Changing an antibody Fv against a DUF4364 domain-containing protein

The target was a DUF4364 domain-containing protein from the TACK group, possibly just one domain of it: MIKKRTYLDIIAEILSAASVNEGVKKTHIMYRVNLSYNQLHYYLNFLTELNLLETVELSKSKVYKITSKGKEFLKEYEKIGKILTKSST

The starting Fv, with its heavy chain (HC) and light chain (LC) each numbered sequentially, was: VH: EVQLVESGGGLVKPGGSLRLSCAASGFTFILYIMHWVRQAPGKGLEWVSSILSSDVLIYYADSVKGRFTISRDNSGNSLFLQMNSLRVEDTAVYYCARLDIVDYGDGFALLFDNWGQGTLVTVSS VL: QSVLTQTPSASGTPGQRVTISCSGSRSDMDGLNLYWFQQFPGAAPQLLIYRATERASGVPARFSGSKSDTSASLAISGLRSEDEAHYYCAALKLKNLALVFGGGTKVTVL

Computed backbone of the complex, before any changes:
């Protein structure tokens, strides 16, 4: 049976969704990553506290943007995925 | 069953070095944030260091920063603490602990319900 | 004081209720990342309470946690001789993943 996404998978999806130059709104992240309202708020707080994600205030909205630290984490996440794939085949 | 087993403790003179290990089994090690926590004899618990990622998510208590290095070997399921320039006040039992992420309602919770039994480090002339 | 402050000791007789307090800043008392640990001599800490009020798996119902804006409490109802231990509150600080402990409370069963 294939297990649901790990928290690292979800983190990577959020950071990938926020990898656009202008940033993304939280509702876009919720849709793209398929998160509940509570999950969305918890993960966004978690990632901003760790400085993998940052908020940018616009005149009428707030957007989320990946940090350079977040980009470095995504590179390491890809290495983790390759290790897990080798171990489980 | 989740198991964490620390080793590498011993007697060392001030200024010396020791390398602690924590062998992990029963879970997919690479997925978890790991911590070192210490307890001086007769004293309370003190956080030492945390790691998820070798490149970007490594943190130290101020009391050990610059002297201690946390690392992990994910293929060998091991956590390490390299302790250099040891001082008498570093004398303690050193525990490794796993930060768990578990379902809670439609979100999740963070737990510390998996600890090793500790390894004693004694720094004495 | 950026750390968590606990009274150093508490005592009771078997069957009584003992309450242990822990105080800190509002951010420390967030609740989502606030814990209680039990520690017996010579053993590793064991998680009792997470999220300030939730019992960890296998923890008897006589242990309960509560909190306010700047303090948290652990109550042990129906005190038993095996409850004699040290108890620590702790807060996980997400910025640096630090697990900040209180000074501990020794509970003595008379």
């Amino acid at each position: 049976m294939i297990k649901k996404r790990t928290y690292l998978d979800i983190i990577a999806e959020i950071l990938s969704a926020a990898s656009v130059n202008e940033g993304v709104k939280k509702t876009h992240i919720m849709y793209r990553v398929n998160l509940s309202y509570n999950q969305l708020h918890y993960y966004l707080n978690f990632l901003t506290e760790l400085n993998l994600l940052e908020t940018v205030e616009l005149s009428k909205s707030k957007v989320y943007k990946i940090t350079s630290k977040g980009k470095e984490f995504l590179k390491e996440y890809e290495k983790i995925g390759k290790i897990l794939t080798k171990s489980s085949t | 069953e989740v198991q964490l087993v620390e080793s590498g403790g011993g007697l060392v003179k001030p200024g010396g070095s020791l390398r602690l290990s924590c062998a992990a089994s029963g879970f997919t090690f690479i997925l978890y944030i790991m911590h070192w926590v210490r307890q001086a004899p007769g004293k309370g618990l003190e956080w030492v260091s945390s790691i998820l990622s070798s490149d970007v998510l490594i943190y130290y208590a101020d009391s050990v920063k610059g002297r201690f290095t946390i690392s992990r070997d994910n293929s060998g399921n091991s956590l390490f603490l390299q302790m250099n320039s040891l001082r008498v006040e570093d004398t303690a039992v050193y525990y490794c602990a796993r930060l768990d992420i578990v379902d809670y309602g439609d979100g999740f919770a963070l737990l510390f319900d998996n600890w090793g039994q500790g390894t004693l480090v004694t720094v004495s002339s | 004081q950026s750390v968590l402050t606990q009274t150093p000791s508490a005592s009771g007789t078997p069957g009584q209720r003992v309450t242990i307090s822990c105080s800190g800043s509002r951010s420390d008392m967030d609740g989502l990342n606030l814990y209680w640990f039990q520690q017996f001599p010579g053993a590793a800490p064991q998680l009792l309470i997470y999220r300030a009020t939730e019992r960890a798996s296998g923890v008897p119902a006589r242990f309960s946690g509560s909190k306010s804006d700047t303090s948290a409490s652990l109550a042990i109802s129906g005190l038993r001789s095996e409850d004699e231990a040290h108890y620590y509150c702790a807060a996980l600080k997400l910025k640096n993943l630090a697990l900040v402990f209180g000074g501990g409370t020794k509970v003595t069963v008379l």

Every structure and outcome here came from a model's predictions, and none was measured in an experiment.

The first trial put histidine in place of HC Thr28, in CDR-H1. If I had to sum up its predicted binding in a word, it would be "worse". The threonine had only grazed target Leu84, and the histidine made no lasting contact. So little was lost that the contacts hardly explained the drop. The starting design remained the current lead.

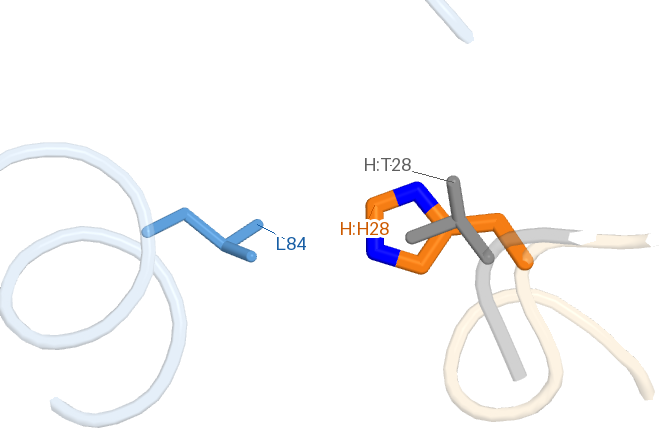
Histidine in place of HC Thr28 near target Leu84, with the old side chain gray, the new one orange and target residues blue. These views use one predicted model apiece and draw its polar contacts as dashes; the text follows the consensus of the predictions, so the two can differ.

The second trial combined leucine in place of HC Ile30, in CDR-H1, with glutamate in place of HC Asp106, in CDR-H3. Predicted affinity was lower than the current lead's. Leucine still lay against target Ile80 and Leu84, and glutamate kept the hydrogen bonds to target Ser36 and Asn38. With the partners unchanged, the cause was unclear, and both changes were dropped.

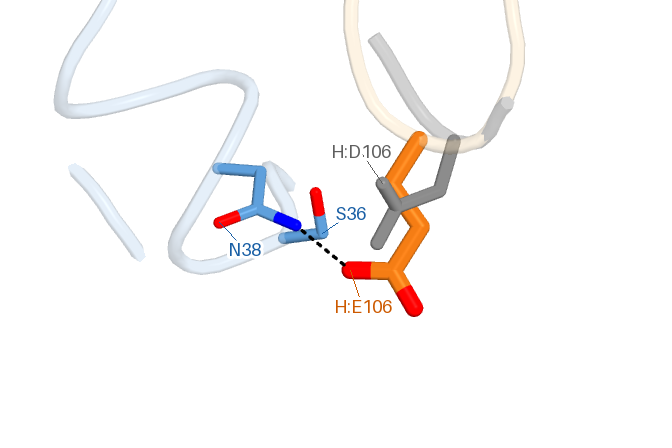
Glutamate in place of HC Asp106, with target Ser36 and Asn38.

With phenylalanine in place of HC Leu31 and isoleucine in place of HC Leu57, modelled binding came out far weaker than the current lead's. Leu31 had nestled against target Thr6 and Leu8 while its backbone hydrogen-bonded to Tyr7, and Leu57, in CDR-H2, had touched target Phe73. The variant could not be placed reliably on the target. The bulky ring or the altered branching might have spoiled the fit, but I could not tell which.

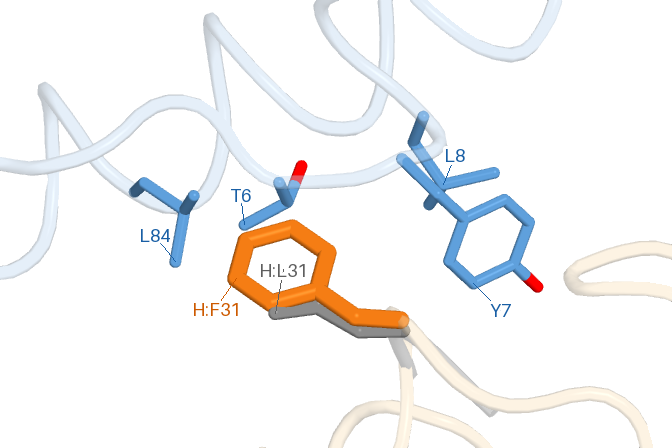
Phenylalanine in place of HC Leu31, with target Thr6, Tyr7, Leu8 and Leu84.

When the fourth trial put phenylalanine in place of HC Leu52 and valine in place of HC Ile101, predicted binding went up. In CDR-H2, the leucine had only brushed target Tyr7, Leu8 and Phe73, whereas the larger ring settled against target Leu8, Phe46 and Phe73. In CDR-H3, valine kept isoleucine's contact with target Tyr7. HC Ile30 also reached target Ile83, although HC Ser53 and Ser54 lost their hydrogen bonds to target Glu76. Fuller nonpolar packing may have outweighed that loss. This pair of changes became the current lead.

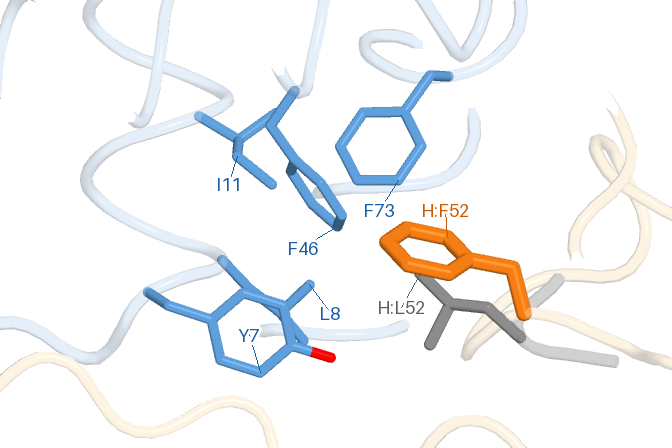
Phenylalanine in place of HC Leu52, with target Tyr7, Leu8, Phe46 and Phe73.

Next came valine in place of HC Leu110, in CDR-H3, and the computed result was a large loss of binding relative to the current lead. Leucine had rested on target Phe46, and the shorter valine no longer held that contact. HC Leu31 also came away from target Thr6, and HC Phe52 from target Phe73. This position apparently needed reach as well as hydrophobicity, so leucine stayed.

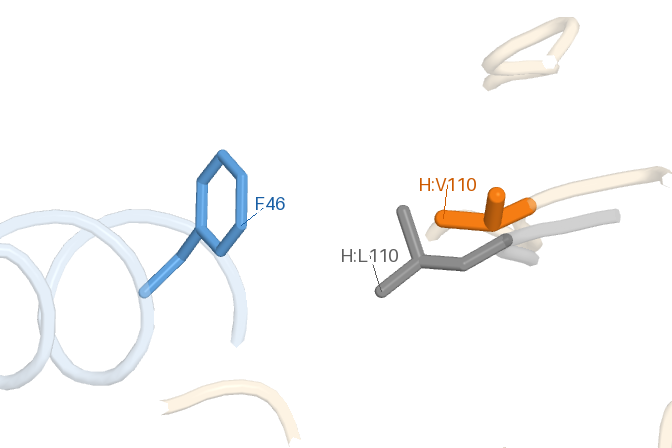
Valine in place of HC Leu110, with target Phe46.

The sixth trial's mutant, with isoleucine back in place of HC Val101, was expected to bind less tightly than the current lead. Both residues touched target Tyr7, but with isoleucine, HC Asp103 lost its hydrogen bond and packing with target Tyr43, and the HC Gly105 backbone let go of target Ser36. The extra carbon may have nudged CDR-H3 out of position. This reversal suggested that valine had contributed to the earlier gain, and it was kept.

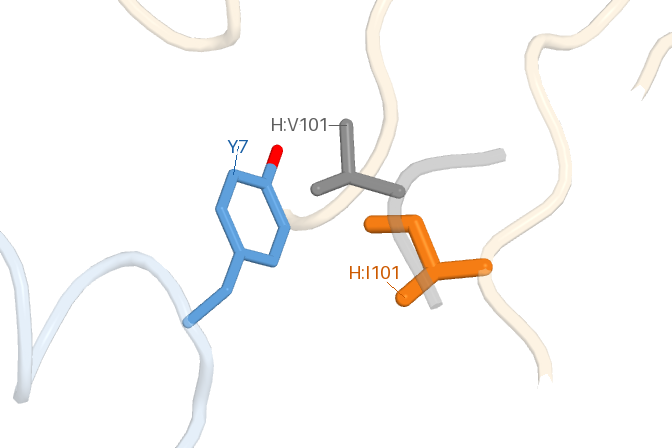
Isoleucine in place of HC Val101, with target Tyr7.

The seventh trial put glutamate in place of HC Val56 and phenylalanine in place of HC Leu57. My verdict on the prediction would be "much worse". In the current lead, Val56 sat among target Lys69, Glu72, Phe73 and Glu76, with a backbone hydrogen bond to Lys69, while Leu57 met target Leu50, Leu52 and Lys69. The variant had no trustworthy bound arrangement. A new negative charge beside target glutamates could have been repelled, or the ring could have crowded its neighbors. Neither change was kept.

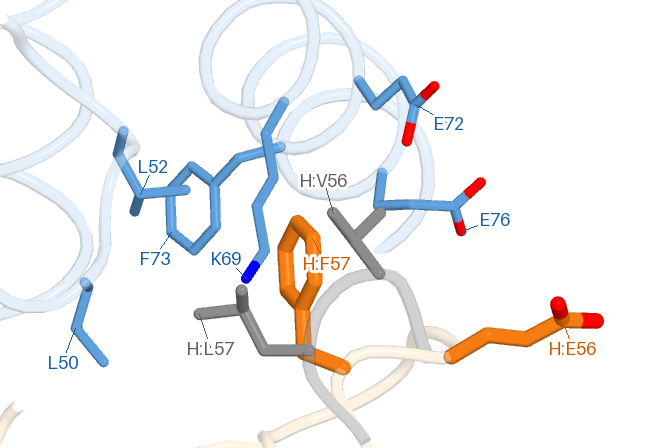
Glutamate in place of HC Val56 and phenylalanine in place of HC Leu57, with target Leu50, Leu52, Lys69, Glu72, Phe73 and Glu76.

For the variant with serine in place of LC Leu94, in CDR-L3, predicted affinity was far lower than the current lead's. Leucine had covered target Phe46 and Glu49, and with serine the model could not settle on a complex. I inferred that a small polar side chain could not supply the nonpolar surface this spot needed.

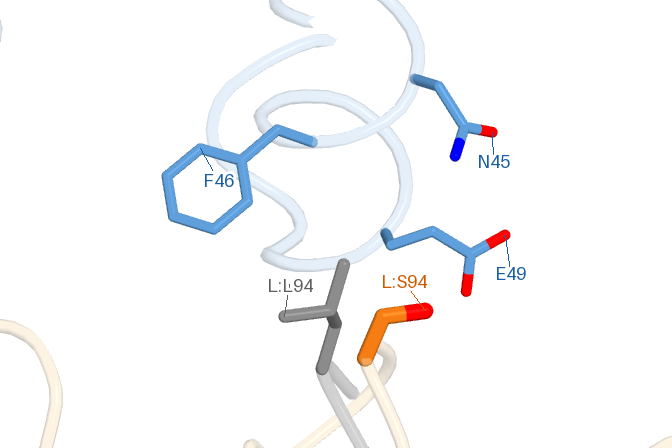
Serine in place of LC Leu94, with target Asn45, Phe46 and Glu49.

With glutamine in place of LC Leu97, in the same loop, computed binding came out much weaker than the current lead's. Leucine had leaned on target Leu50, and the variant's placement was again uncertain. Glutamine is similar in size, so the likelier trouble was its amide, which seeks hydrogen bonds that a leucine side chain cannot offer. Both LC leucines stayed for the next trial.

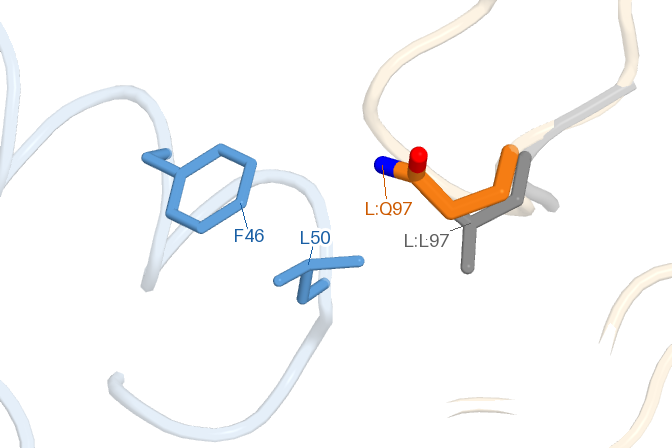
Glutamine in place of LC Leu97, laid onto the earlier design's pose, with target Phe46 and Leu50.

Putting methionine in place of HC Phe52 made predicted binding go down. The ring had met target Leu8, Phe46 and Phe73; methionine kept Phe73 and touched Tyr7 instead of the others. LC Arg51 gained a hydrogen bond to target Tyr42, but HC Val56 lost its backbone bond to target Lys69 and its contact with Glu76. In this setting, the flexible chain seemed to support the surrounding contacts less well, and phenylalanine stayed.

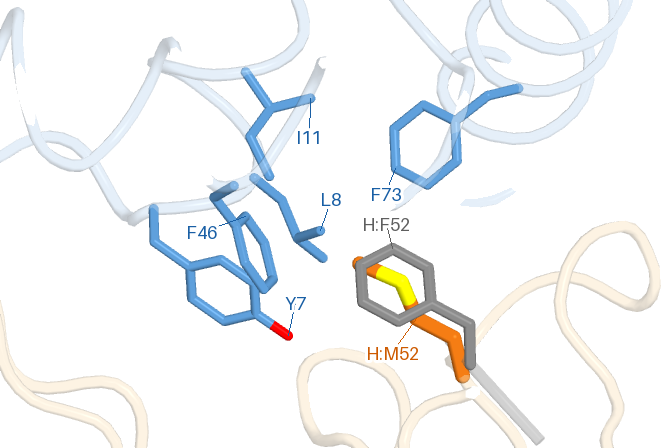
Methionine in place of HC Phe52, with target Tyr7, Leu8, Phe46 and Phe73.

The eleventh trial examined valine in place of HC Ser53 together with isoleucine in place of LC Leu94, and the result was a predicted gain in binding over the current lead. Valine kept serine's contact with target Leu8 and added Ile80. Isoleucine kept target Phe46 and Glu49 and added Leu50. Each brought branched hydrocarbon against a nonpolar patch, which plausibly helped, though neither could be credited separately. Both went into the new current lead.

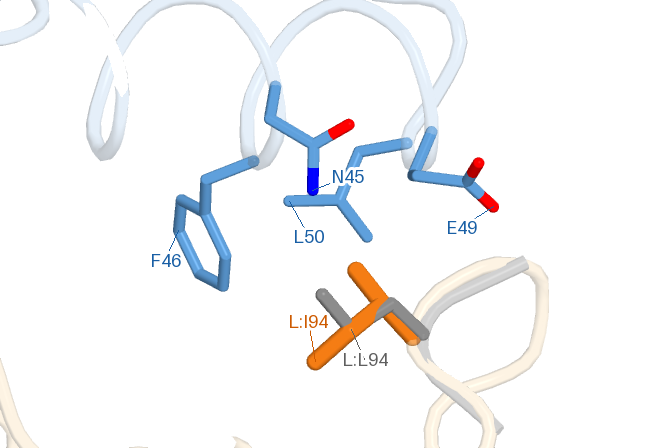
Isoleucine in place of LC Leu94, with target Phe46, Glu49 and Leu50.

The mutant with leucine in place of HC Phe52 and tyrosine in place of HC Phe108 was expected to bind far less tightly than the current lead. Phe52 had by then been resting on target Tyr7 and Phe73, which leucine merely skimmed. Phe108, in CDR-H3, had spanned target Tyr42, Tyr43 and Phe46, but tyrosine kept only Tyr43. HC Asp103 traded its hydrogen bonds to target Gln39 and Tyr43 for a salt bridge to Lys4. The added hydroxyl may have suited the aromatic cluster poorly, although the leucine could have shared the blame. Both were dropped.

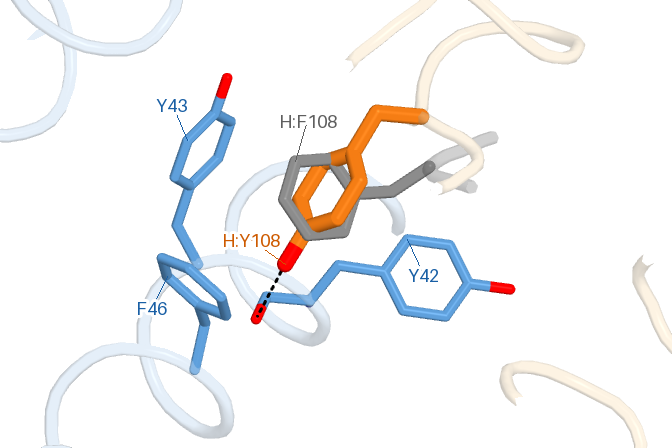
Tyrosine in place of HC Phe108, with target Tyr42, Tyr43 and Phe46.

The thirteenth trial put leucine in place of HC Ile30 and serine in place of HC Gly105. In a word, the predicted effect was "neutral". Leucine covered the same target Ile80, Ile83 and Leu84. Serine lost glycine's backbone bond to target Ser36 and only grazed Gln39, while HC Asp103 lost its hold on target Gln39 and Tyr43. HC Phe108 picked up target Tyr7, perhaps in compensation. The current lead stood.

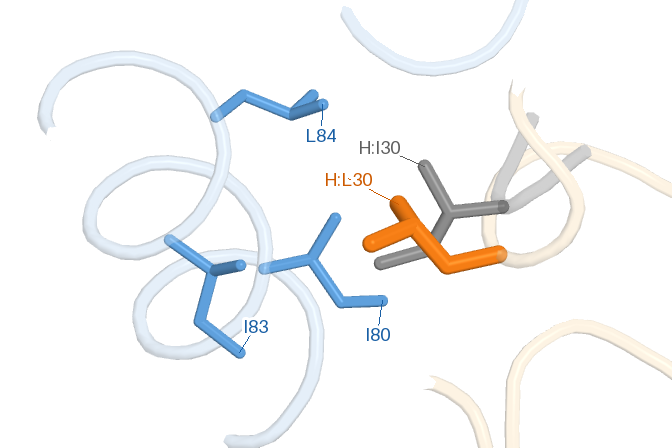
Leucine in place of HC Ile30, with target Ile80, Ile83 and Leu84.

For methionine in place of HC Phe52 with proline in place of LC Leu32, predicted affinity was similar to the current lead's. Methionine matched the ring's contacts with target Tyr7 and Phe73, while proline, in CDR-L1, gave up leucine's contact with target Tyr42. Methionine had been costly earlier, but both the background and the accompanying change differed here. Neither was carried forward.

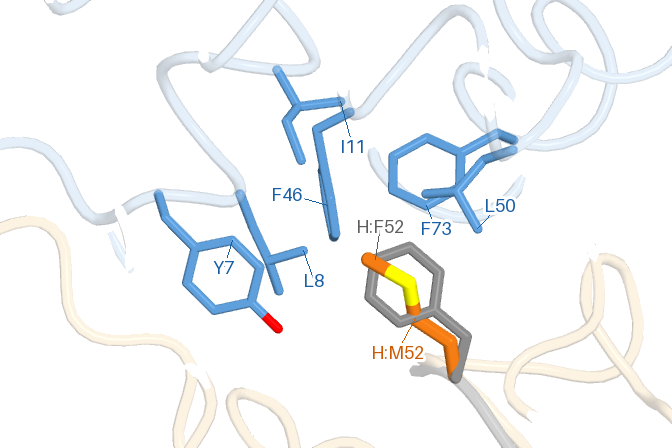
Methionine in place of HC Phe52, with target Tyr7, Leu8, Phe46 and Phe73.

With glycine in place of HC Phe52 and valine in place of HC Ser54, modelled binding came out about equal to the current lead's. Glycine had no stable contact, but valine added target Phe73 to serine's contact with Glu76. HC Leu57 also reached target Phe73, and HC Tyr59 hydrogen-bonded to target Lys69. Neighbors apparently could cover for the missing ring, so it was not indispensable. The current lead was unchanged.

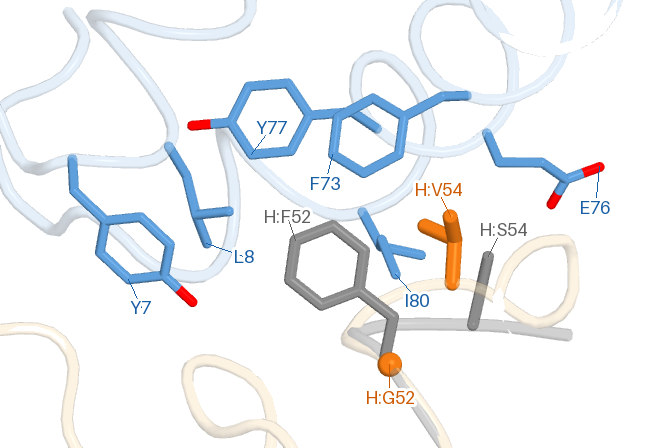
Glycine in place of HC Phe52 and valine in place of HC Ser54, with target Tyr7, Phe73 and Glu76.

Putting threonine in place of HC Ser54 made predicted binding go up. Serine had touched target Glu76, and threonine kept that contact while reaching Ile80. HC Phe52 gained target Leu50 and Leu52, although HC Val56 left target Glu76 and HC Leu57 left target Lys69. Threonine adds a methyl group while keeping the hydroxyl, which plausibly suited this border between charged and nonpolar surface. It became the current lead.

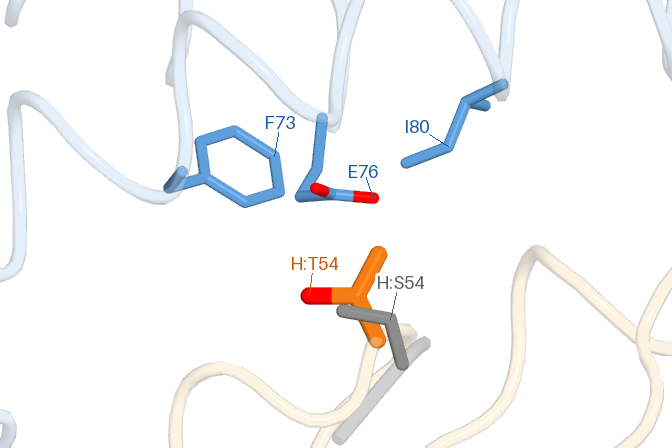
Threonine in place of HC Ser54, with target Phe73, Glu76 and Ile80.

The seventeenth trial examined tyrosine in place of both HC Phe52 and HC Leu57, and the computed result was a large loss of binding relative to the current lead. The original residues had shared target Leu50 and Leu52, with Phe52 also on target Phe73. The variant yielded no dependable structure of the complex. Extra bulk and hydroxyl groups may have overloaded this hydrophobic patch, and neither change was kept.

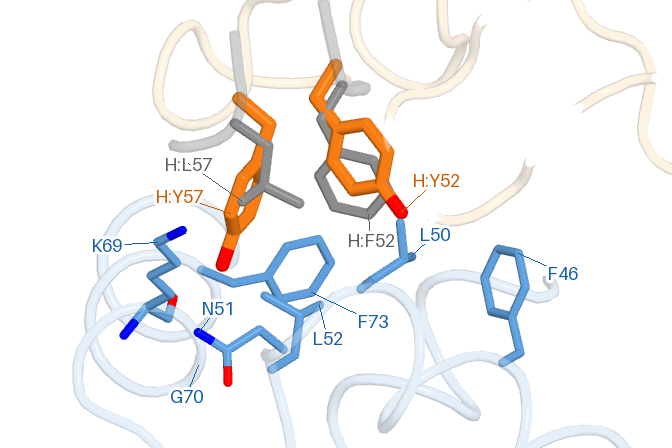
Tyrosine in place of HC Phe52 and HC Leu57, with target Phe46, Leu50, Leu52 and Phe73.

The best design overall came from the sixteenth trial and carried HC Phe52, Val53, Thr54 and Val101 with LC Ile94. It was predicted to bind far better than the start, with a confidently modelled interface.

Its sequence was: VH: EVQLVESGGGLVKPGGSLRLSCAASGFTFILYIMHWVRQAPGKGLEWVSSIFVTDVLIYYADSVKGRFTISRDNSGNSLFLQMNSLRVEDTAVYYCARLDVVDYGDGFALLFDNWGQGTLVTVSS VL: QSVLTQTPSASGTPGQRVTISCSGSRSDMDGLNLYWFQQFPGAAPQLLIYRATERASGVPARFSGSKSDTSASLAISGLRSEDEAHYYCAALKIKNLALVFGGGTKVTVL

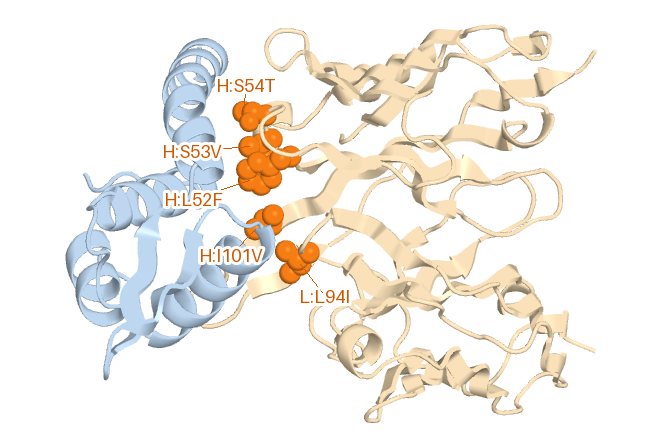
The whole final complex, with the target pale blue, the binder pale orange and the side chains that differ from the start as orange spheres.

So what did this target want? The predictions favored close nonpolar packing on its helices. Around target Tyr42, Tyr43, Phe46 and Leu50, that meant phenylalanine at HC 108, leucine's reach at HC 110, isoleucine or leucine at LC 94 and leucine at LC 97. Toward target Leu50, Leu52 and Phe73, they favored HC Phe52, Val56 and Leu57, though position 52 was replaceable in some combinations. HC Ile30, Leu31, Val53 and Thr54 covered the surface running from target Leu8 to Ile80 and Leu84. Compact HC Val101 suited target Tyr7, apparently leaving HC Asp103 and Gly105 well placed to hydrogen-bond to target Gln39, Tyr43 and Ser36.

The predictions argued against polar residues at LC 94 and 97, a shorter side chain at HC 110 and a larger one at HC 101. On less certain evidence, from paired changes only, they also disfavored rings at HC 31 and 57, an acid at HC 56 and tyrosine at HC 52 or 108.